# Fitting a nanobody to a helical surface of an Hpt domain

This site on an Hpt domain-containing protein puts acidic side chains right beside a stretch of leucines, isoleucines and glycines. A binder has to deal with both, since burying nonpolar surface is favorable but taking water away from a carboxylate is costly unless something replaces it.

Target sequence: MGPSVVEESTIPALPDAPVNLKELEQALEIDGAHEIAAGFLEDVASIPEKLSRAVNSKDKEAIRSAAHLLKGCCLIIMAQDTAEKAARMERQAGSGELEHCEQLLPELLQSLQKTVKCLEAYIDES

Starting nanobody (VHH): QVQLVESGGGLVQPGGSLRLSCAASGFTIGDLEMYWVRQAPGKGPEWLSHMSSGSDVTKYTDSVKGRFTISRDNAKNTLYLQMNSLKPDDTAVYYCVARRSIYKTRGYWGQGTQVTVSS

Backbone model:
Amino acid sequence: MGPSVVEESTIPALPDAPVNLKELEQALEIDGAHEIAAGFLEDVASIPEKLSRAVNSKDKEAIRSAAHLLKGCCLIIMAQDTAEKAARMERQAGSGELEHCEQLLPELLQSLQKTVKCLEAYIDES
Amino acid sequence: QVQLVESGGGLVQPGGSLRLSCAASGFTIGDLEMYWVRQAPGKGPEWLSHMSSGSDVTKYTDSVKGRFTISRDNAKNTLYLQMNSLKPDDTAVYYCVARRSIYKTRGYWGQGTQVTVSS
Repeated sequence: MGPSVVEESTIPALPDAPVNLKELEQALEIDGAHEIAAGFLEDVASIPEKLSRAVNSKDKEAIRSAAHLLKGCCLIIMAQDTAEKAARMERQAGSGELEHCEQLLPELLQSLQKTVKCLEAYIDES
Repeated sequence: QVQLVESGGGLVQPGGSLRLSCAASGFTIGDLEMYWVRQAPGKGPEWLSHMSSGSDVTKYTDSVKGRFTISRDNAKNTLYLQMNSLKPDDTAVYYCVARRSIYKTRGYWGQGTQVTVSS
């Protein structure tokens, strides 16, 4: 469980949706948004395992490559938090900061899982 | 080998202009959906502009309409973003994206180019 913040500015008064579905539907219309959501799920299915393996083996290029792919997919699907974390991991791997990649991995995978569940629910409503 | 390489970013004063280039190698961009996307620190990604495959249909997000212009030079296999009247809020990493389908998230990406608008 991540920490929660109780002060007015720190309570999630505006829930951060993992995917900005409103923006996605404006860009692609409803049918297009459903199709790209399904495409995203296919595109990222292997990434959690690839990232975990790359980080655990300290494989700088494998980390960078998988993070780069994930970043791109998340930018297109409007998944802000996952995209930002993937971009950070890509930069850390590129700079050789592999210990930072190890520290970030759980947060990135959790963020990606929230994005995936959001899109699965979205597709199920259609 | 297949790649997209963005260039033309840098530091510019408010009100200034920059032209970003995105050179493709290993594939032809004329048949692809081409995009500019940016992400500022701590903010969500934003689709700025889209140019459709094979046609000159272009779209812009409201925040850049009238200031930014997407164009494509198929002979040079290069996509451009002309950015005028730049504002501090335009500070971000800018990415060039090429995709075969508007329904898939996989495609070709560059590493991005940093644009910083600051006095």

All structures and outcomes here come from computed predictions, not from measurements. Numbering is sequential along each chain and follows no antibody scheme, and every mutation is in the binder.

The starting nanobody lays framework residues P45, W47, Y95 and W109 across a patch that includes target L75, I76 and M78. Its CDR3 reaches the helix carrying target E35, E42 and D43.

## Design 1: V97R

With V97R, predicted binding drops sharply. Binder V97, at the base of CDR3, only grazes target I76, and the arginine variant finds no reliable pose. A long, charged side chain is probably hard to accommodate against this nonpolar patch. The starting design remains the running best.

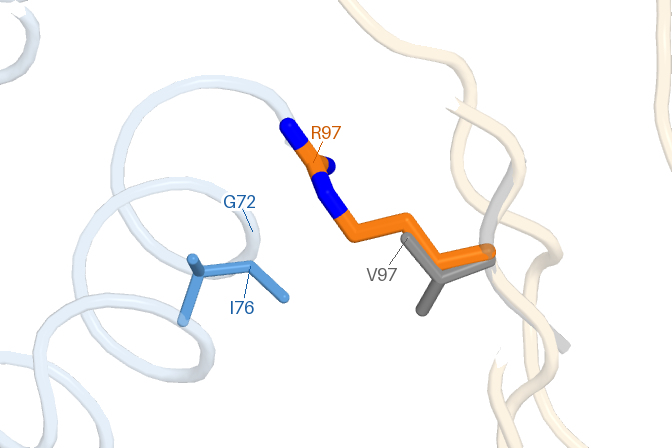
V97R overlaid on the earlier pose near target G72 and I76, with the old side chain gray, the new one orange and target residues blue. The close-ups each come from a single predicted structure, whose polar contacts are dashed; the discussion ignores those that don't recur across predictions.

## Design 2: K104R

The predicted affinity with K104R exceeds that of the running best. In CDR3, the lysine forms a salt bridge with target E42. Arginine pairs with both E42 and D43 and rests against target G39, plausibly because its broad guanidinium group can span neighboring carboxylates. Binder W47 also gains a hydrogen bond to the backbone of target I76. K104R is carried forward.

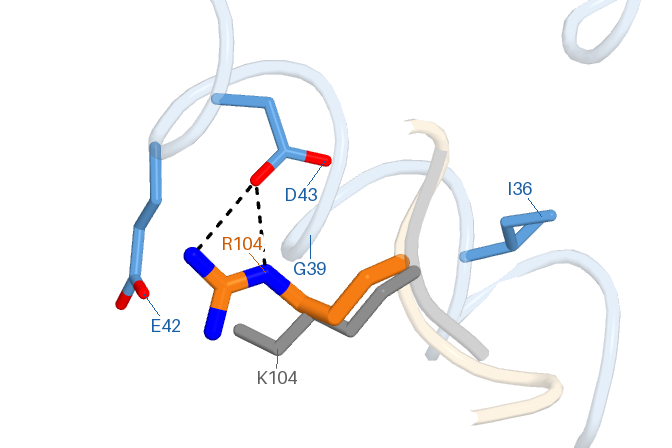
K104R beside target I36, G39, E42 and D43.

## Design 3: Y103N

Placed in the running best, Y103N leaves modelled binding about where it was. Tyrosine and asparagine both lie against target E35, which suggests that this CDR3 contact does not need a ring. Y103 stays.

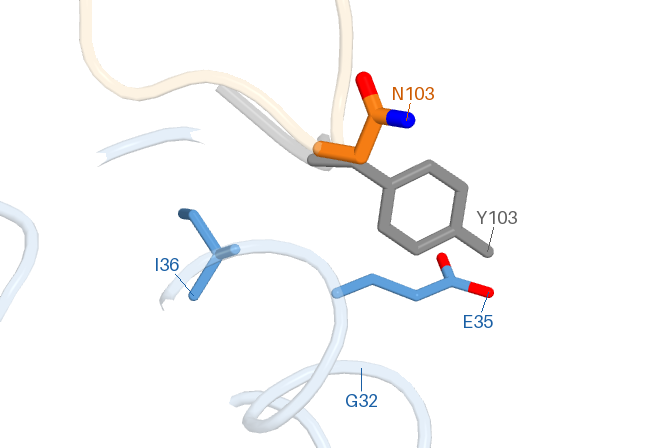
Y103N with target G32, E35 and I36.

## Design 4: Y103H and R104H

Together, Y103H and R104H are predicted to be roughly neutral for binding. Binder H103 adds a hydrogen bond to target E35. H104 gives up the salt bridges but touches target G39, E42 and D43 and hydrogen-bonds to D43. The new polar contacts may offset the lost ones, and neither mutation is kept.

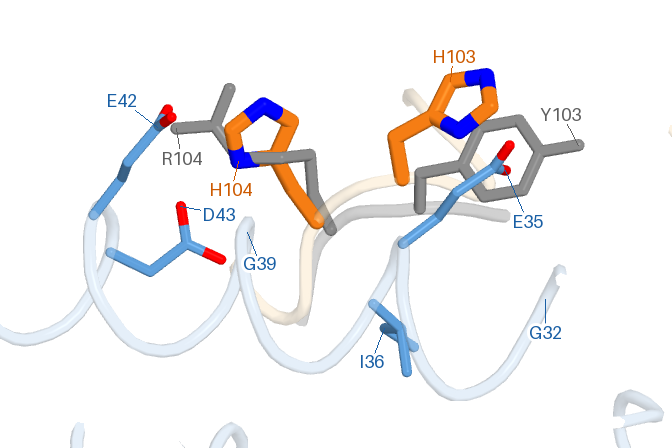
Y103H and R104H facing target E35, G39, E42 and D43.

## Design 5: K59R

Computed binding falls with K59R. Binder K59, in CDR2, has no stable contact, whereas arginine forms a salt bridge with target E23 and touches A27. These added contacts do not explain the decline. K59 is retained.

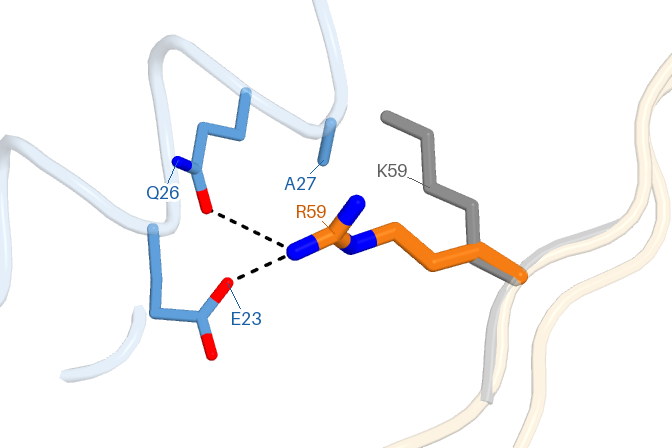
K59R near target E23, Q26 and A27, with the old binder overlaid on the new pose.

## Design 6: T105D

The expected affinity with T105D trails far behind that of the running best. Binder T105, in CDR3, nestles among target I36, F40, C73, I76 and I77, and hydrogen-bonds to D43 through both backbone and side chain. The aspartate variant has no dependable pose, likely because it puts a negative charge in a greasy pocket beside another acid. It is discarded.

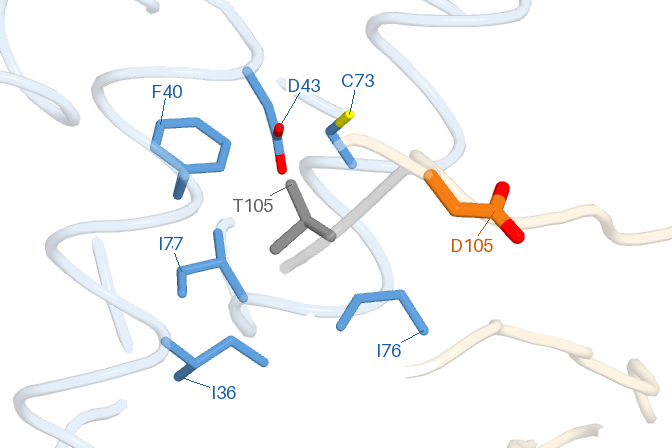
T105D overlaid on the earlier pose among target I36, F40, D43, C73, I76 and I77.

## Design 7: R104S

R104S shifts predicted binding unfavorably. Arginine reaches target E42 and D43, while the serine variant cannot be placed with confidence. Serine is uncharged and presumably too short to engage those acids, so R104 stays.

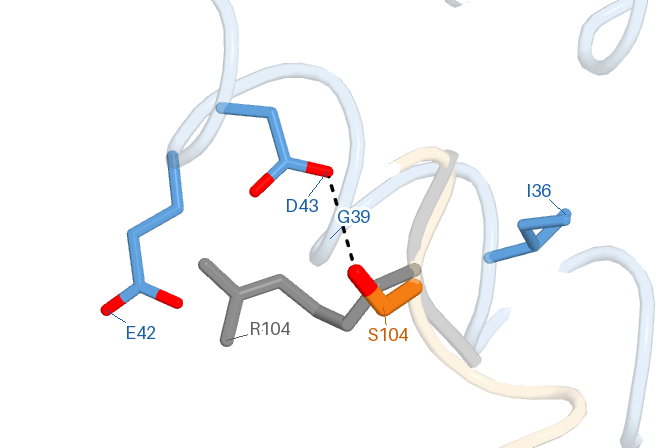
R104S with target G39, E42 and D43.

## Design 8: R104M

R104M is predicted to be detrimental to binding. Methionine loses the salt bridges and only brushes target I36 and D43, and the hydrogen bond from binder W47 to target I76 disappears. Length without a polar tip seems insufficient, and the mutation is dropped.

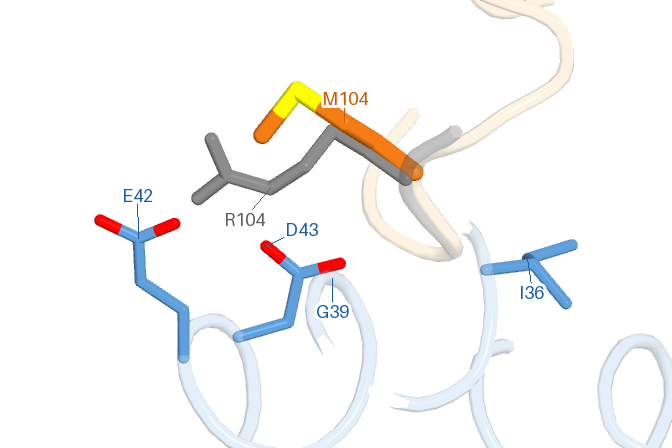
R104M beside target I36, E42 and D43.

## Design 9: T105Q and R106Y

Given T105Q and R106Y, modelled binding drops steeply. In the running best, T105 fills the pocket while R106 lies against target D43 and L69 and bonds to D43 through its backbone. The double mutant yields no trustworthy pose. Glutamine may be too long and polar for the pocket, but tyrosine could share the blame. Neither is kept.

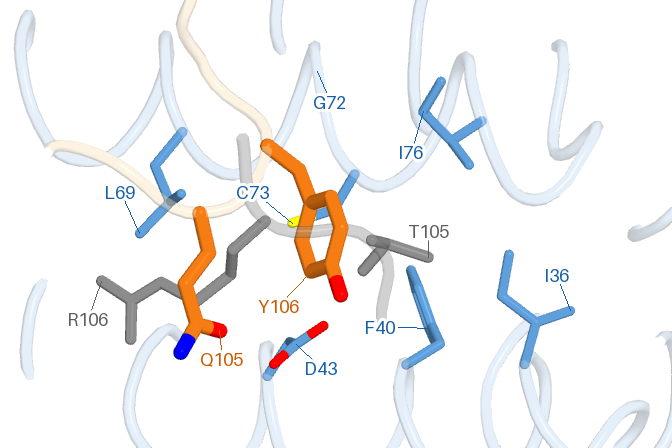
T105Q and R106Y overlaid on the earlier pose near target F40, D43, L69 and C73.

## Design 10: I102T and R104I

The affinity computed for I102T with R104I trails that of the running best. Binder position 102, in CDR3, loses its faint contact with target I36, and I104 rests on I36 instead of pairing with the acids. Binder R106 takes over salt bridges to target E42 and D43, but T105 loses its backbone bond to D43 and its contact with I36. The loop appears less well seated, and the pair is set aside.

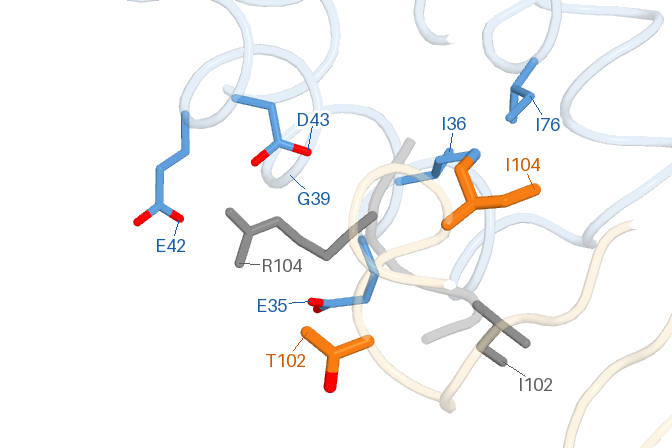
I102T and R104I with target E35, I36, E42 and D43.

## Design 11: T105I and R106V

Introducing T105I and R106V moves predicted binding in the unfavorable direction. Binder I105 loses the pocket contacts and only skims target D43, while V106 holds D43 but loses L69. Backbone bonds from binder G42 and K43 to target Q80 also go. Isoleucine may be too bulky for the pocket, though its effect is not isolated. The running best stands.

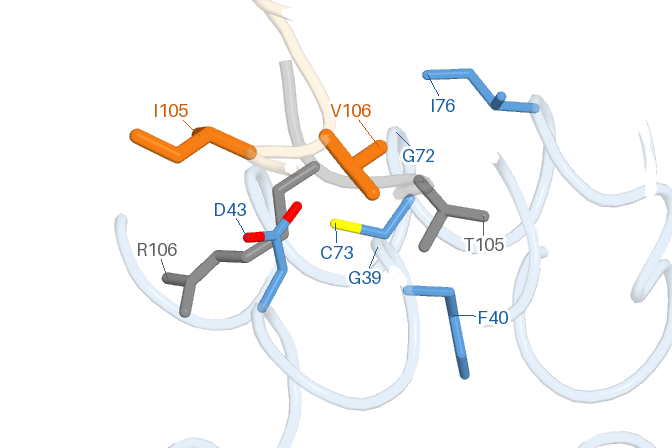
T105I and R106V near target F40, D43, C73 and I76, with the old binder overlaid on the new pose.

## Design 12: R106S

R106S is predicted to be about neutral for binding. Serine loses contact with target L69, keeps the backbone bond to D43 and adds a side-chain hydrogen bond to it. The main chain may matter more here than the charge. R106S is not adopted.

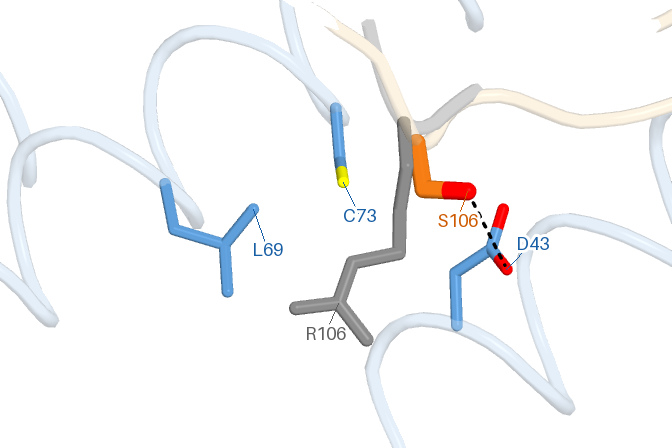
R106S beside target D43, L69 and C73.

## Design 13: V97F and R106L

With V97F and R106L, predicted binding rises greatly. Where valine touches only target I76, phenylalanine covers G72, L75 and I76. Leucine preserves arginine's contacts with target D43 and L69, and binder K59 picks up contacts with target Q26 and A27.

Glycine leaves a hollow on a helix that a flat ring can fill, so F97 looks like the larger contributor, although the paired change cannot establish that. Both mutations are carried forward.

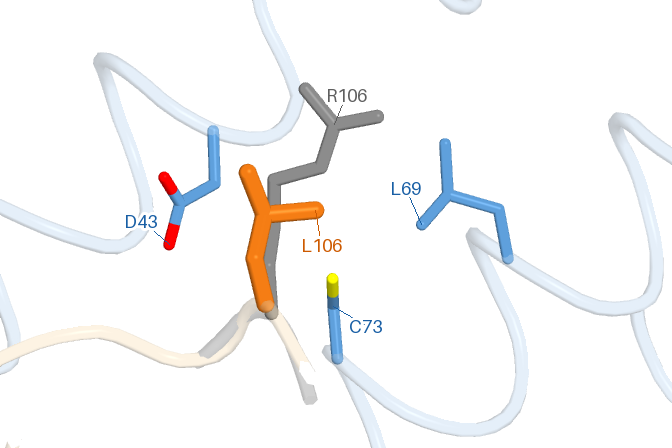
R106L with target D43, L69 and C73.

## Design 14: T105V

The modelled affinity with T105V surpasses that of the running best. Valine has nearly threonine's shape, with a methyl replacing the hydroxyl. It gives up the side-chain hydrogen bond to target D43 and the contact with I77, but keeps the backbone bond and still sits among I36, F40, C73 and I76. Burying a methyl here is probably cheaper, enough to outweigh contacts lost at binder W47 and K59. T105V joins the running best.

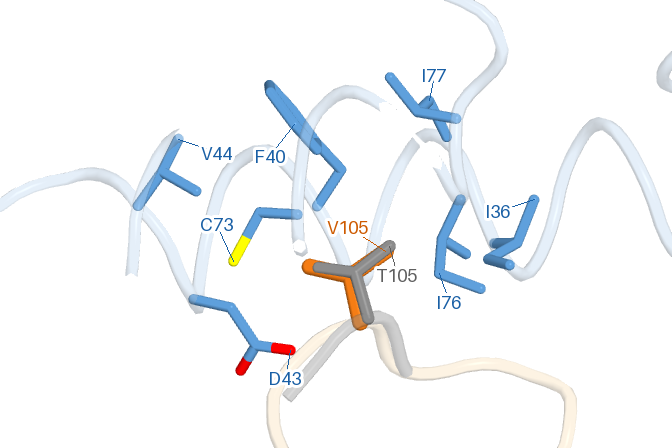
T105V among target I36, F40, D43, C73 and I76.

## Design 15: V105E

V105E shifts expected binding strongly for the worse. Valine occupies the pocket, but glutamate makes no lasting target contact, and binder F97 comes away from target G72 and L75. As with aspartate, the pocket seems to reject a carboxylate. V105 stays.

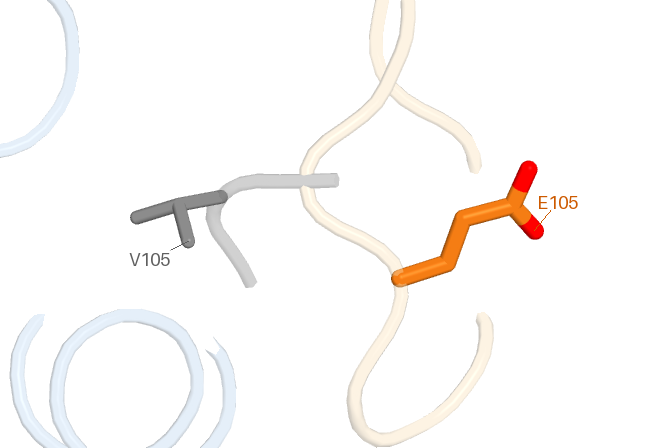
V105E with the old binder overlaid on the new pose and no target residue near enough to draw.

## Design 16: L106I

Applied to this binder, L106I is predicted to make little difference to binding. Isoleucine loses target L69 but keeps the backbone bond and packing with D43, echoing the tolerance seen with serine. L106 is retained.

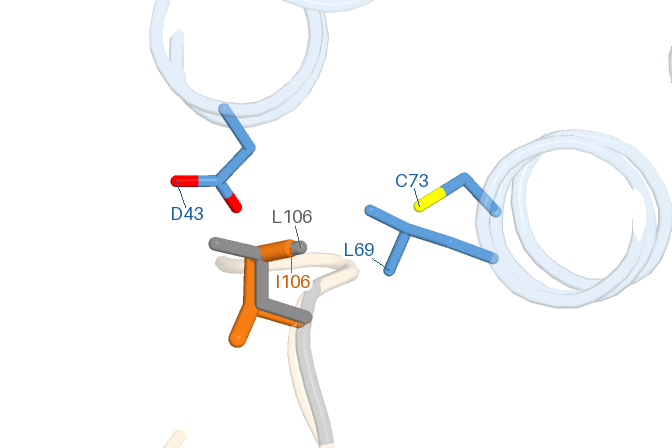
L106I beside target D43, L69 and C73.

## Design 17: F97H

Computed binding falls sharply with F97H. Histidine touches target I76 but no longer covers G72 or L75. Binder W109 gains packing on target L75 and I76 while losing hydrogen bonds to H68. A smaller, polar ring apparently suits this patch poorly, so F97 stays.

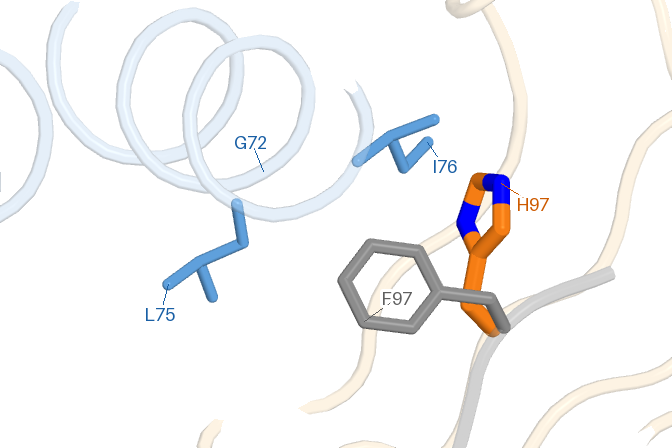
F97H against target G72, L75 and I76.

## Design 18: F97Y and I102V

The predicted affinity with F97Y and I102V lies far below that of the running best. Tyrosine keeps only target I76 of phenylalanine's contacts, while binder position 102 remains marginal, grazing target I36. An awkwardly buried hydroxyl is a plausible cause, though I102V cannot be excluded. Neither is kept.

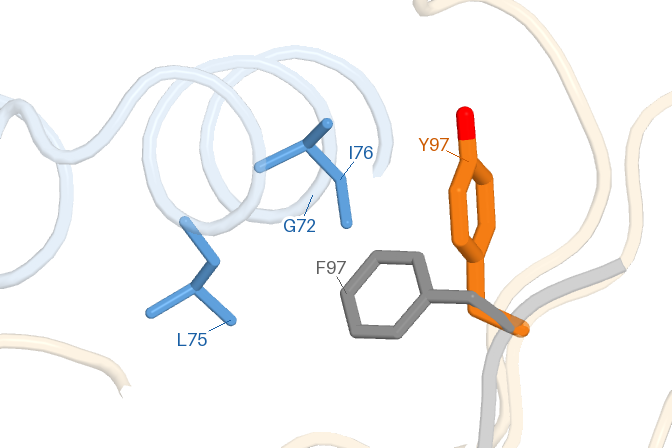
F97Y against target G72, L75 and I76.

## The overall best design

The best is design 14, which carries V97F, K104R, T105V and R106L. It is predicted to bind far better than the start, with a confidently modelled interface.

Final sequence: QVQLVESGGGLVQPGGSLRLSCAASGFTIGDLEMYWVRQAPGKGPEWLSHMSSGSDVTKYTDSVKGRFTISRDNAKNTLYLQMNSLKPDDTAVYYCFARRSIYRVLGYWGQGTQVTVSS

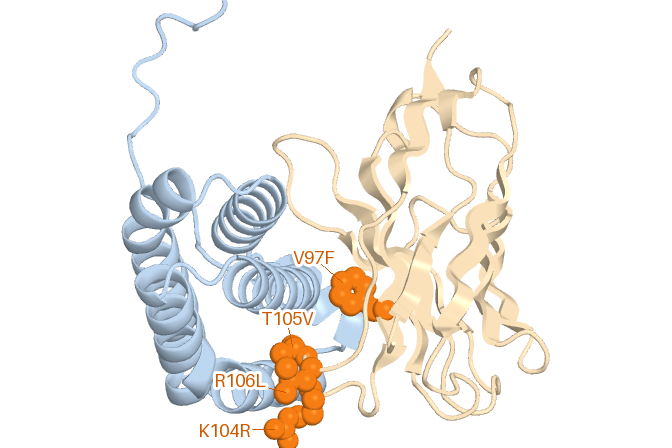
The final complex, with the target pale blue, the binder pale orange and side chains that differ from the start as orange spheres.

## What this target wants from a binder

The predictions favor two closely fitted nonpolar anchors: phenylalanine at binder 97 over target G72, L75 and I76, and valine at 105 in the pocket lined by target I36, F40, C73 and I76. At 104 they favor a side chain that bonds to the target's acids, with arginine bridging E42 and D43 and histidine comparable when paired with Y103H.

Binder 103 and 106 are more permissive, and every tolerated replacement at 106 keeps the backbone bond to target D43. The framework contacts of binder G42 to P45, W47, Y95 and W109 complete the modelled interface, though none is tested by mutation.

The predictions argue against charged or polar replacements at 97, acids and probably larger side chains at 105, serine or nonpolar residues at 104, and arginine at 59, despite its extra salt bridge.